Substitutions in a minibinder against a Paenibacillus flagellar protein

The target was a flagellar protein from Paenibacillus: MIVKDLSRREEVPNMTMLKVSNCPQCGKVYQNNLRNLCQECIRSYDGKLNACLDFLKYNRKATTQQLAGATGVPPQEVYAFIRENRLPLTGYPNLTYPCNSCSAPIRQHQLCVDCRVRIVSEINKMKEREVSLRELERGVGFQIRERLRR

The starting minibinder was: SPYIRAMNALLSVAQDGPEFSADTLEEYVQRLWREMRRDGRSTRAQHREFLRRARAGVAEVRRVQPLDAEAHRALDRLERWIAREQARQ

In silico complex, binder last:
Amino acid sequence: MIVKDLSRREEVPNMTMLKVSNCPQCGKVYQNNLRNLCQECIRSYDGKLNACLDFLKYNRKATTQQLAGATGVPPQEVYAFIRENRLPLTGYPNLTYPCNSCSAPIRQHQLCVDCRVRIVSEINKMKEREVSLRELERGVGFQIRERLRR
Amino acid sequence: SPYIRAMNALLSVAQDGPEFSADTLEEYVQRLWREMRRDGRSTRAQHREFLRRARAGVAEVRRVQPLDAEAHRALDRLERWIAREQARQ
């Protein structure tokens, strides 16, 4: 219930008027908002993003490492800004974020081309084996484990 | 953990494009979980991390991919399964 004159305000039949959540970033209870974060985390996010944009204004060719070092923003958060297109890669040719599989620097997608090709191939091989030879499920699992340990 | 890396890789492919159905994603996430549990070298912390990352990865697929009703239902089943396994940890 959120109103100035609460004593005279009709109770909305839908009890969703009690709109609090735990902040997914820090766990603090906050009143729901369009950003889905508590005010402290909103300010922190915006401040870090603005610091990155301010630095890039005068350092257009900076690498992601140089940007993180100069602003003090953790690299993981800089990568998130890039993936969310808050730091547009069309304007900043040397910004990258890591491939989710091998950590190679990429500028689009979640995986570099080599990892995507490899992973899709492995999954397709497992699907083909399952259709024909379900009894060999253990062997397929073993091959995946060995490959992934490397 | 090689199982966590494999699960992340699987979910990254699904986040990038439609190479697999949501049913296939459900099946292989659950298979990797079973293999990790059977291996005996994984810790309870690694089990919790697997489930945490799987849940986040499925949410990302739902956010970035155009999904039909059937795909949403498969991801709902997978998310419910993940939640049940998290409760058992």

All structures and changes in binding described here came from a computational model, and none was measured.

1. The binder substitutions E19->D and Y28->L were together predicted to impair binding. In the starting design, loop residue E19 formed a salt bridge with target R116 and lay against V120, while Y28 in helix 2 rested on target M126 and K127. Both replacements shortened side chains that reached the target. The mutant could not be placed reliably, however, so its contacts were unknown and neither change could be singled out. The starting design was retained.

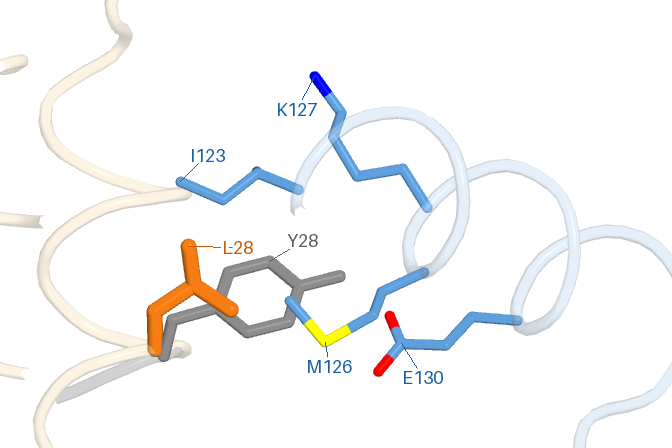
Y28->L, with the mutant overlaid on the earlier pose, showing the old side chain in gray, the new one in orange, and target I123, M126, K127 and E130 in blue. In every panel, a dashed line is a polar contact in that particular model; the text goes by what most predictions agree on, which may be fewer bonds.

2. E27->W, in helix 2, was predicted to improve binding. The binder's glutamate had sat close to target E130, bringing like charges together. Tryptophan packed against E130 instead, and the binder shifted its position. Relief of the repulsion and the added surface of the indole ring could both have contributed. This mutant became the best design so far.

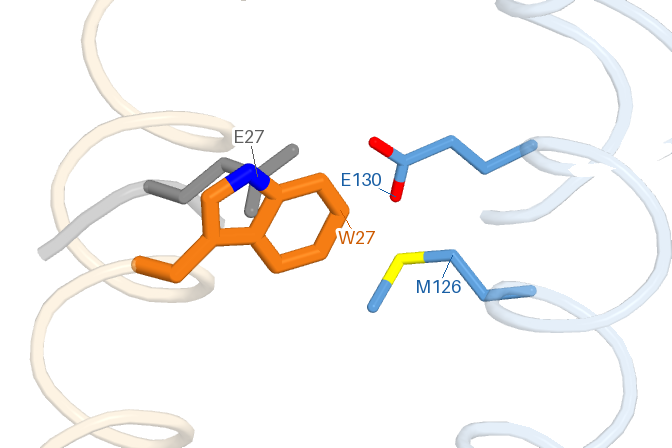
E27->W beside target M126 and E130.

3. L10->A, in helix 1, was predicted to be strongly beneficial and was carried forward. Leucine had packed against target I123, which alanine only grazed. Elsewhere, binder S12 gained packing and Q15 a hydrogen bond with target Q110, and binder W27 reached target M126, although binder A9 lost its packing on target I119. The smaller side chain probably let the helix settle into a position that better suited its neighbors.

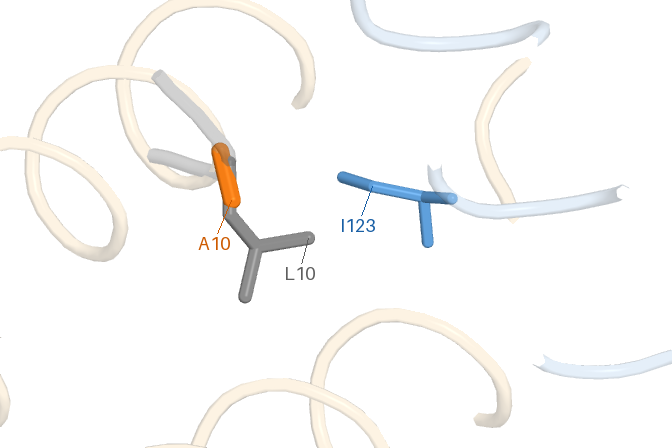
L10->A beside target I123.

4. A mutant combining A10->K in helix 1 with R31->P in helix 2 underperformed in silico. The lysine lay against target I119, I123 and M126 and formed a salt bridge with E122, while the proline packed on target E130, which arginine had only brushed. Despite some further new packing, binder T24 and W27 lost their hydrogen bonds to target K127 and E130, respectively. Renewed bulk at position 10 or proline's strain on a helix could have been responsible. Neither substitution was kept.

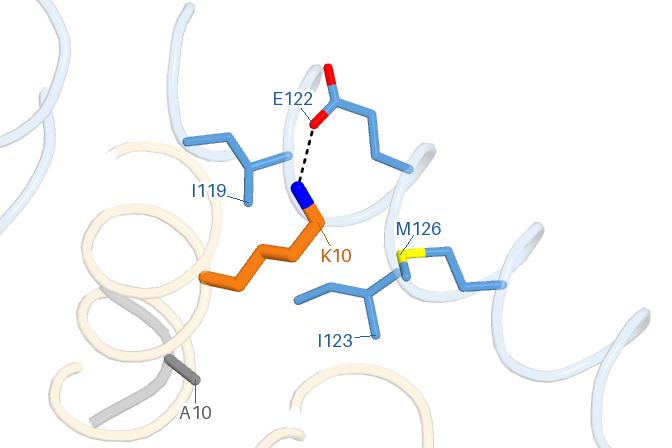
A10->K among target I119, E122, I123 and M126.

5. P66->R was predicted to be neutral. This binder loop position made no lasting contact with the target as either proline or arginine, so the new charge had no evident partner. Binder A9 regained its packing on target I119, but the best design so far stayed as it was.

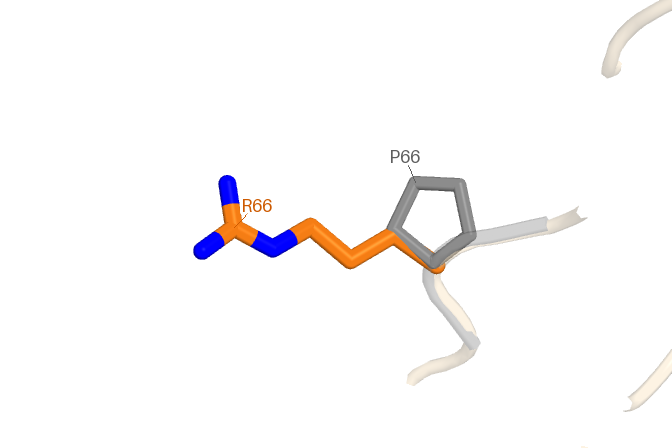
P66->R, with no target residue near enough to draw.

6. Q15->S and D16->P, both in helix 1, were predicted to be harmful as a pair and were dropped. Binder Q15 had hydrogen bonded to target Q110, and binder D16 had packed on target H109 and Q110 while bonding to the backbone of Q110 and L111. Serine merely skimmed target R116, and proline held no stable contact. Loss of this polar network was a likely cause, and a new backbone hydrogen bond between binder E19 and target N124 did not compensate.

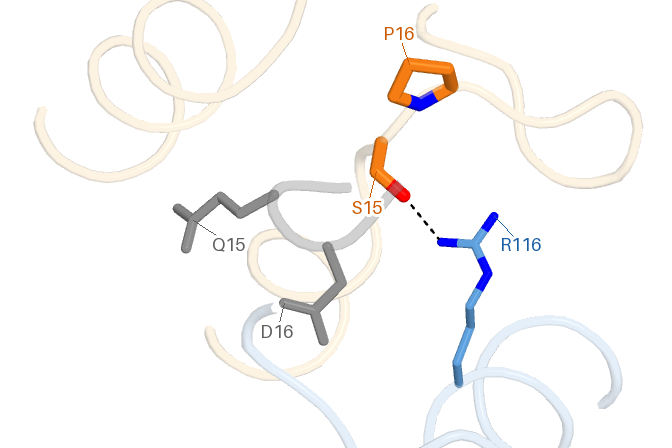
D16->P and Q15->S near target R116, with the old binder overlaid on the new pose.

7. A9->L, in helix 1, outperformed the best design so far in silico and was adopted. Alanine had scarcely reached target L111 and I119, whereas leucine packed against N100, S101 and I119. Hydrogen bonds also appeared from binder R5 to the backbone of target S101, and from binder S12 and D16 to target Q110. The longer hydrophobic side chain seemed to fill spare room between the target's loop and helix.

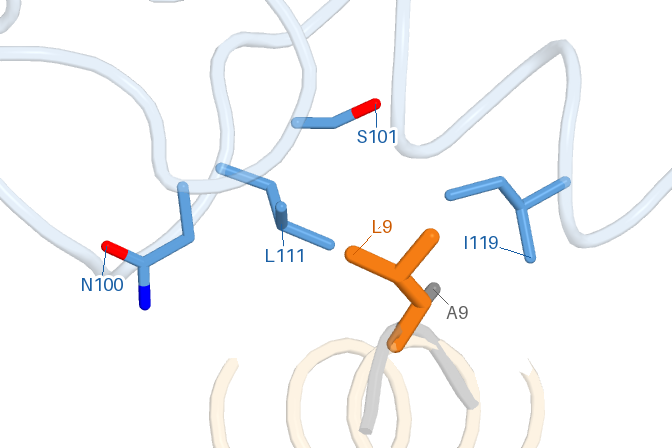
A9->L among target N100, S101, L111 and I119.

8. D16->N, in helix 1, was predicted to be severely deleterious. Aspartate had hydrogen bonded to target Q110 and to the backbone of Q110 and L111, with packing on H109, Q110 and R116. Asparagine engaged only target H109, and binder R5 and L9 both lost contact with target S101. The two side chains are nearly the same size, which pointed to chemistry as the cause: a carboxylate accepts hydrogen bonds through both oxygens and suits neighboring backbone NH groups, whereas an amide lacks the charge and trades an acceptor for a donor. D16 stayed.

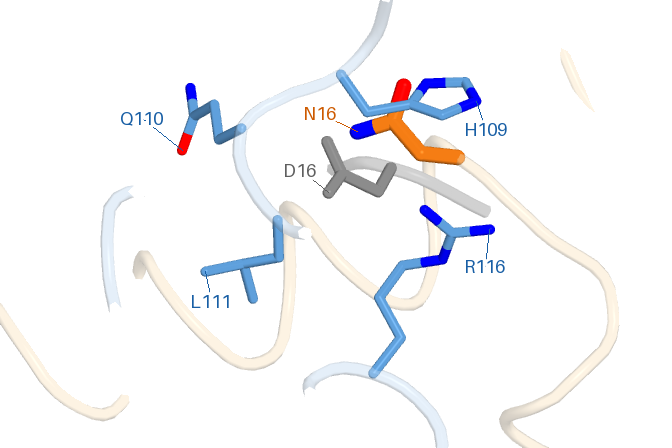
D16->N beside target H109, Q110, L111 and R116.

9. Y28->F, in helix 2, was predicted to be harmless. Phenylalanine preserved the tyrosine's packing on target I123 and added M126, which binder R31 also reached. The hydroxyl therefore appeared dispensable against this nonpolar patch. With no clear advantage, the substitution was not carried forward.

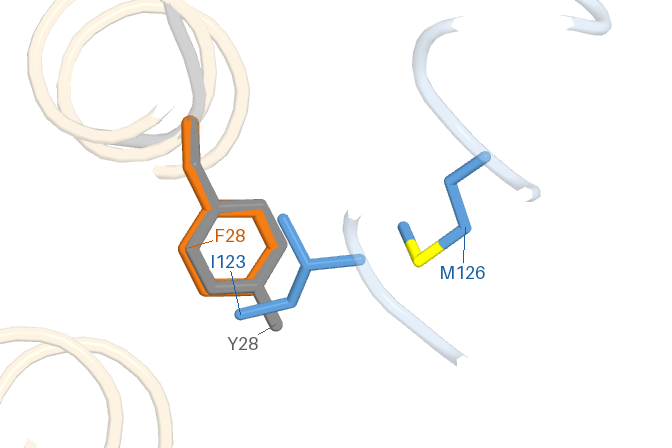
Y28->F against target I123 and M126.

10. Pairing S12->T in helix 1 with F20->Y in the following loop was predicted to leave binding about the same. Threonine still packed on target Q110 and L111 but lacked serine's hydrogen bond to Q110. Tyrosine covered target V120 and I123 as phenylalanine had, and binder G17 and E19 picked up contacts with target R116. These conservative changes largely preserved the packing, and neither was kept.

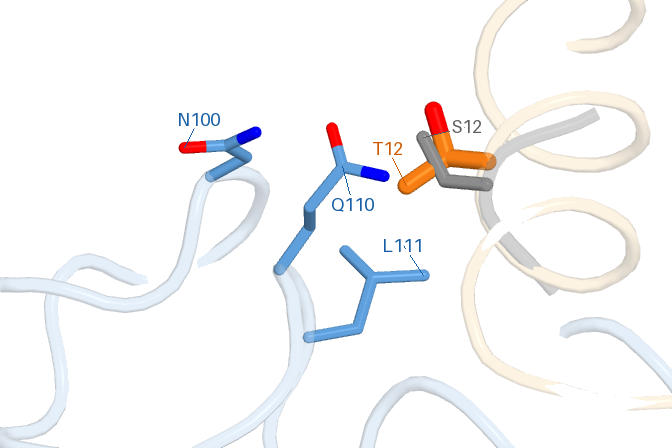
S12->T near target N100, Q110 and L111.

11. At the same binder positions, S12->A with F20->L was predicted to be helpful. Alanine kept the packing on target Q110 and L111 without the hydrogen bond, and leucine touched target I123 but no longer V120. Binder D16 also lost a hydrogen bond to target Q110, and binder E19 its salt bridge with target R116. These losses did not explain the gain, and neither substitution could be credited alone. Both entered the best design so far.

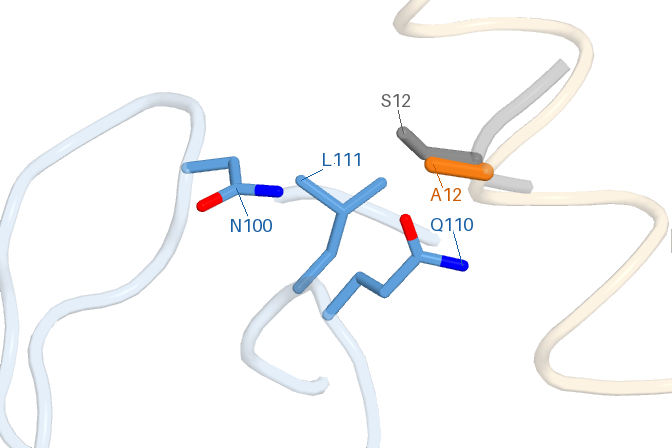
S12->A near target N100, Q110 and L111.

12. V13->W, in helix 1, was predicted to impair binding greatly and was rejected. Valine had sat against target L111 and I119, while tryptophan spread over R116, I119, V120 and I123. Meanwhile, binder D16 lost its packing on target R116, and binder T24 lost both its packing and its hydrogen bond with target K127. The large ring probably acted as a wedge, making contacts of its own while disturbing the fit elsewhere.

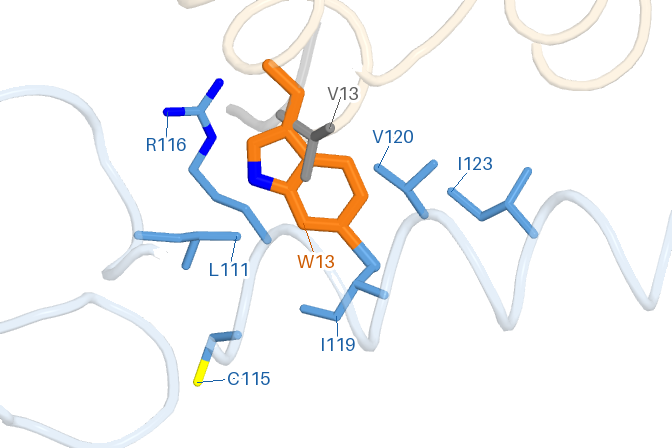
V13->W among target L111, C115, R116, I119, V120 and I123.

13. The helix 1 mutant A10->Y underperformed in silico, so alanine remained. Tyrosine packed on target I119 and I123, where alanine had made only glancing contact with I123. As with leucine and lysine at this position, more local contact accompanied a poorer prediction. This suggested that the binder sat best with very little side chain here.

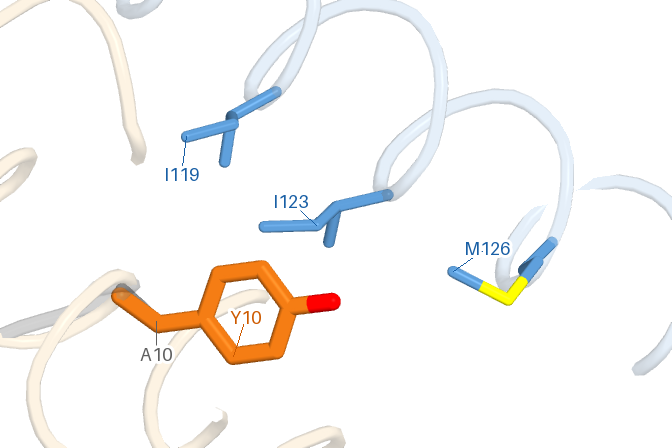
A10->Y beside target I119, I123 and M126.

14. R88->A, in helix 4 near the binder's C terminus, was predicted to be neutral and was not adopted. Neither residue consistently touched the target. Binder T24 lost its packing on target K127, with no apparent cost.

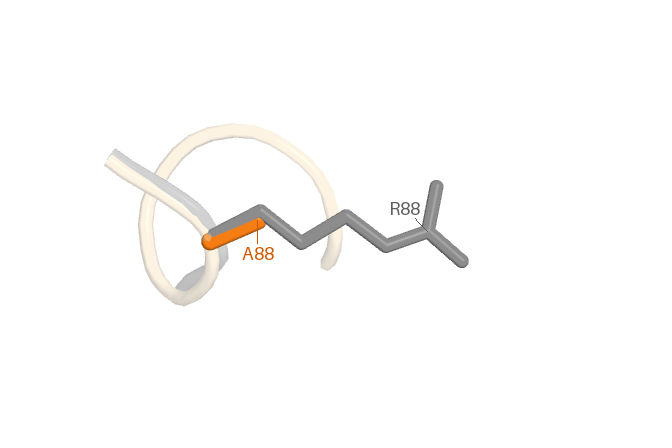
R88->A, with no target residue close enough to show.

15. L9->I in helix 1 together with Y28->L in helix 2 was predicted to be deleterious. Isoleucine held on to target I119 but lost S101, and the new leucine held on to target I123 but lost M126. Binder R34 also came near the similarly charged target R134. Both replacements were hydrophobic, so shape and reach probably mattered, although their separate effects were unresolved. L9 and Y28 were retained.

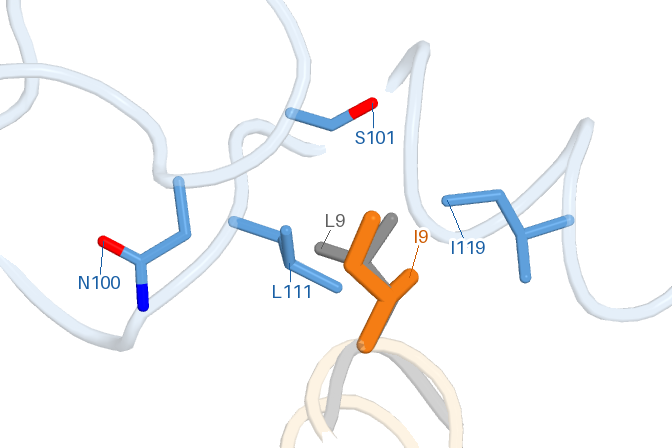
L9->I among target N100, S101, L111 and I119.

16. A12->D, in helix 1, was predicted to make little difference to binding. Aspartate packed on target Q110 and L111 as alanine had and added a hydrogen bond to target N100, while binder Q15 lost its bond to target Q110. The gain and loss may have offset each other, and alanine was kept.

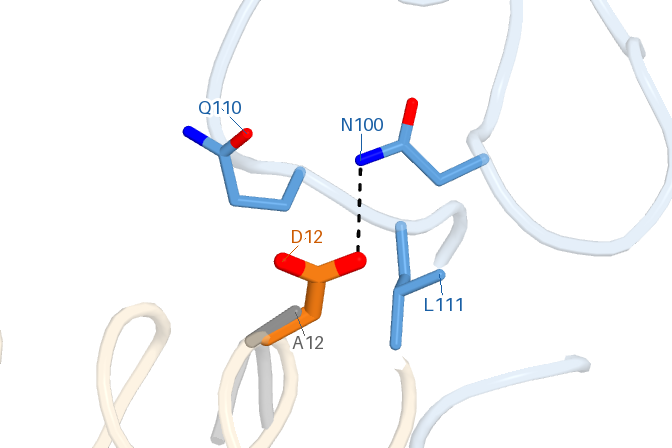
A12->D near target N100, Q110 and L111.

The best design overall was mutant 11, which carried A9->L, L10->A, S12->A, F20->L and E27->W. It far outperformed the starting design in silico, and its interface was predicted with confidence.

Its sequence was: SPYIRAMNLALAVAQDGPELSADTLEWYVQRLWREMRRDGRSTRAQHREFLRRARAGVAEVRRVQPLDAEAHRALDRLERWIAREQARQ

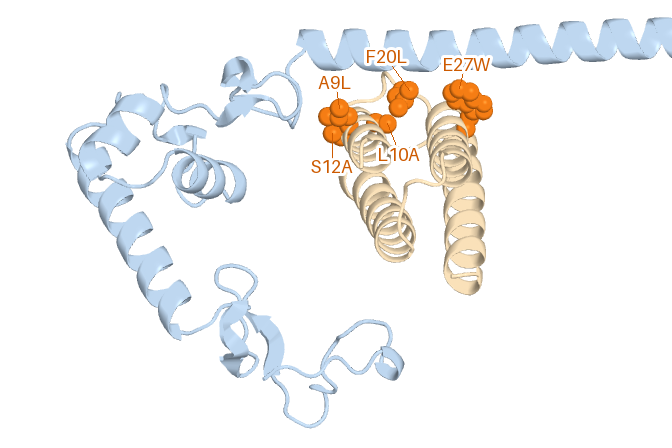
The final complex, with the target in pale blue, the binder in pale orange and the side chains that differ from the start as orange spheres.

Against the target's H109 to L111 loop, the predictions favored a polar anchor: binder D16 bonding to the backbone, with binder Q15 reaching target Q110. Even asparagine was a poor replacement for that aspartate. Along the rest of helix 1, they favored carefully sized nonpolar side chains, with leucine at position 9 spanning target S101 and I119, alanine at 10 facing target I123, and valine at 13 against target L111 and I119. Binder position 12 accepted several small residues, and alanine there did best in combination with leucine at 20.

On helix 2, the predictions favored tryptophan over an acid at position 27, opposite target E130, and an aromatic ring at 28 against target I123 and M126, although leucine at 28 was only tried alongside other changes. Binder T24 and R31 flanked this packing with a hydrogen bond to target K127 and a salt bridge to target E130, respectively. Changes at the remote binder positions 66 and 88 offered nothing. The predictions argued mainly against bulk at positions 10 and 13, loss of the carboxylate at 16 and negative charge beside target E130, and more tentatively against proline in the contacting helices.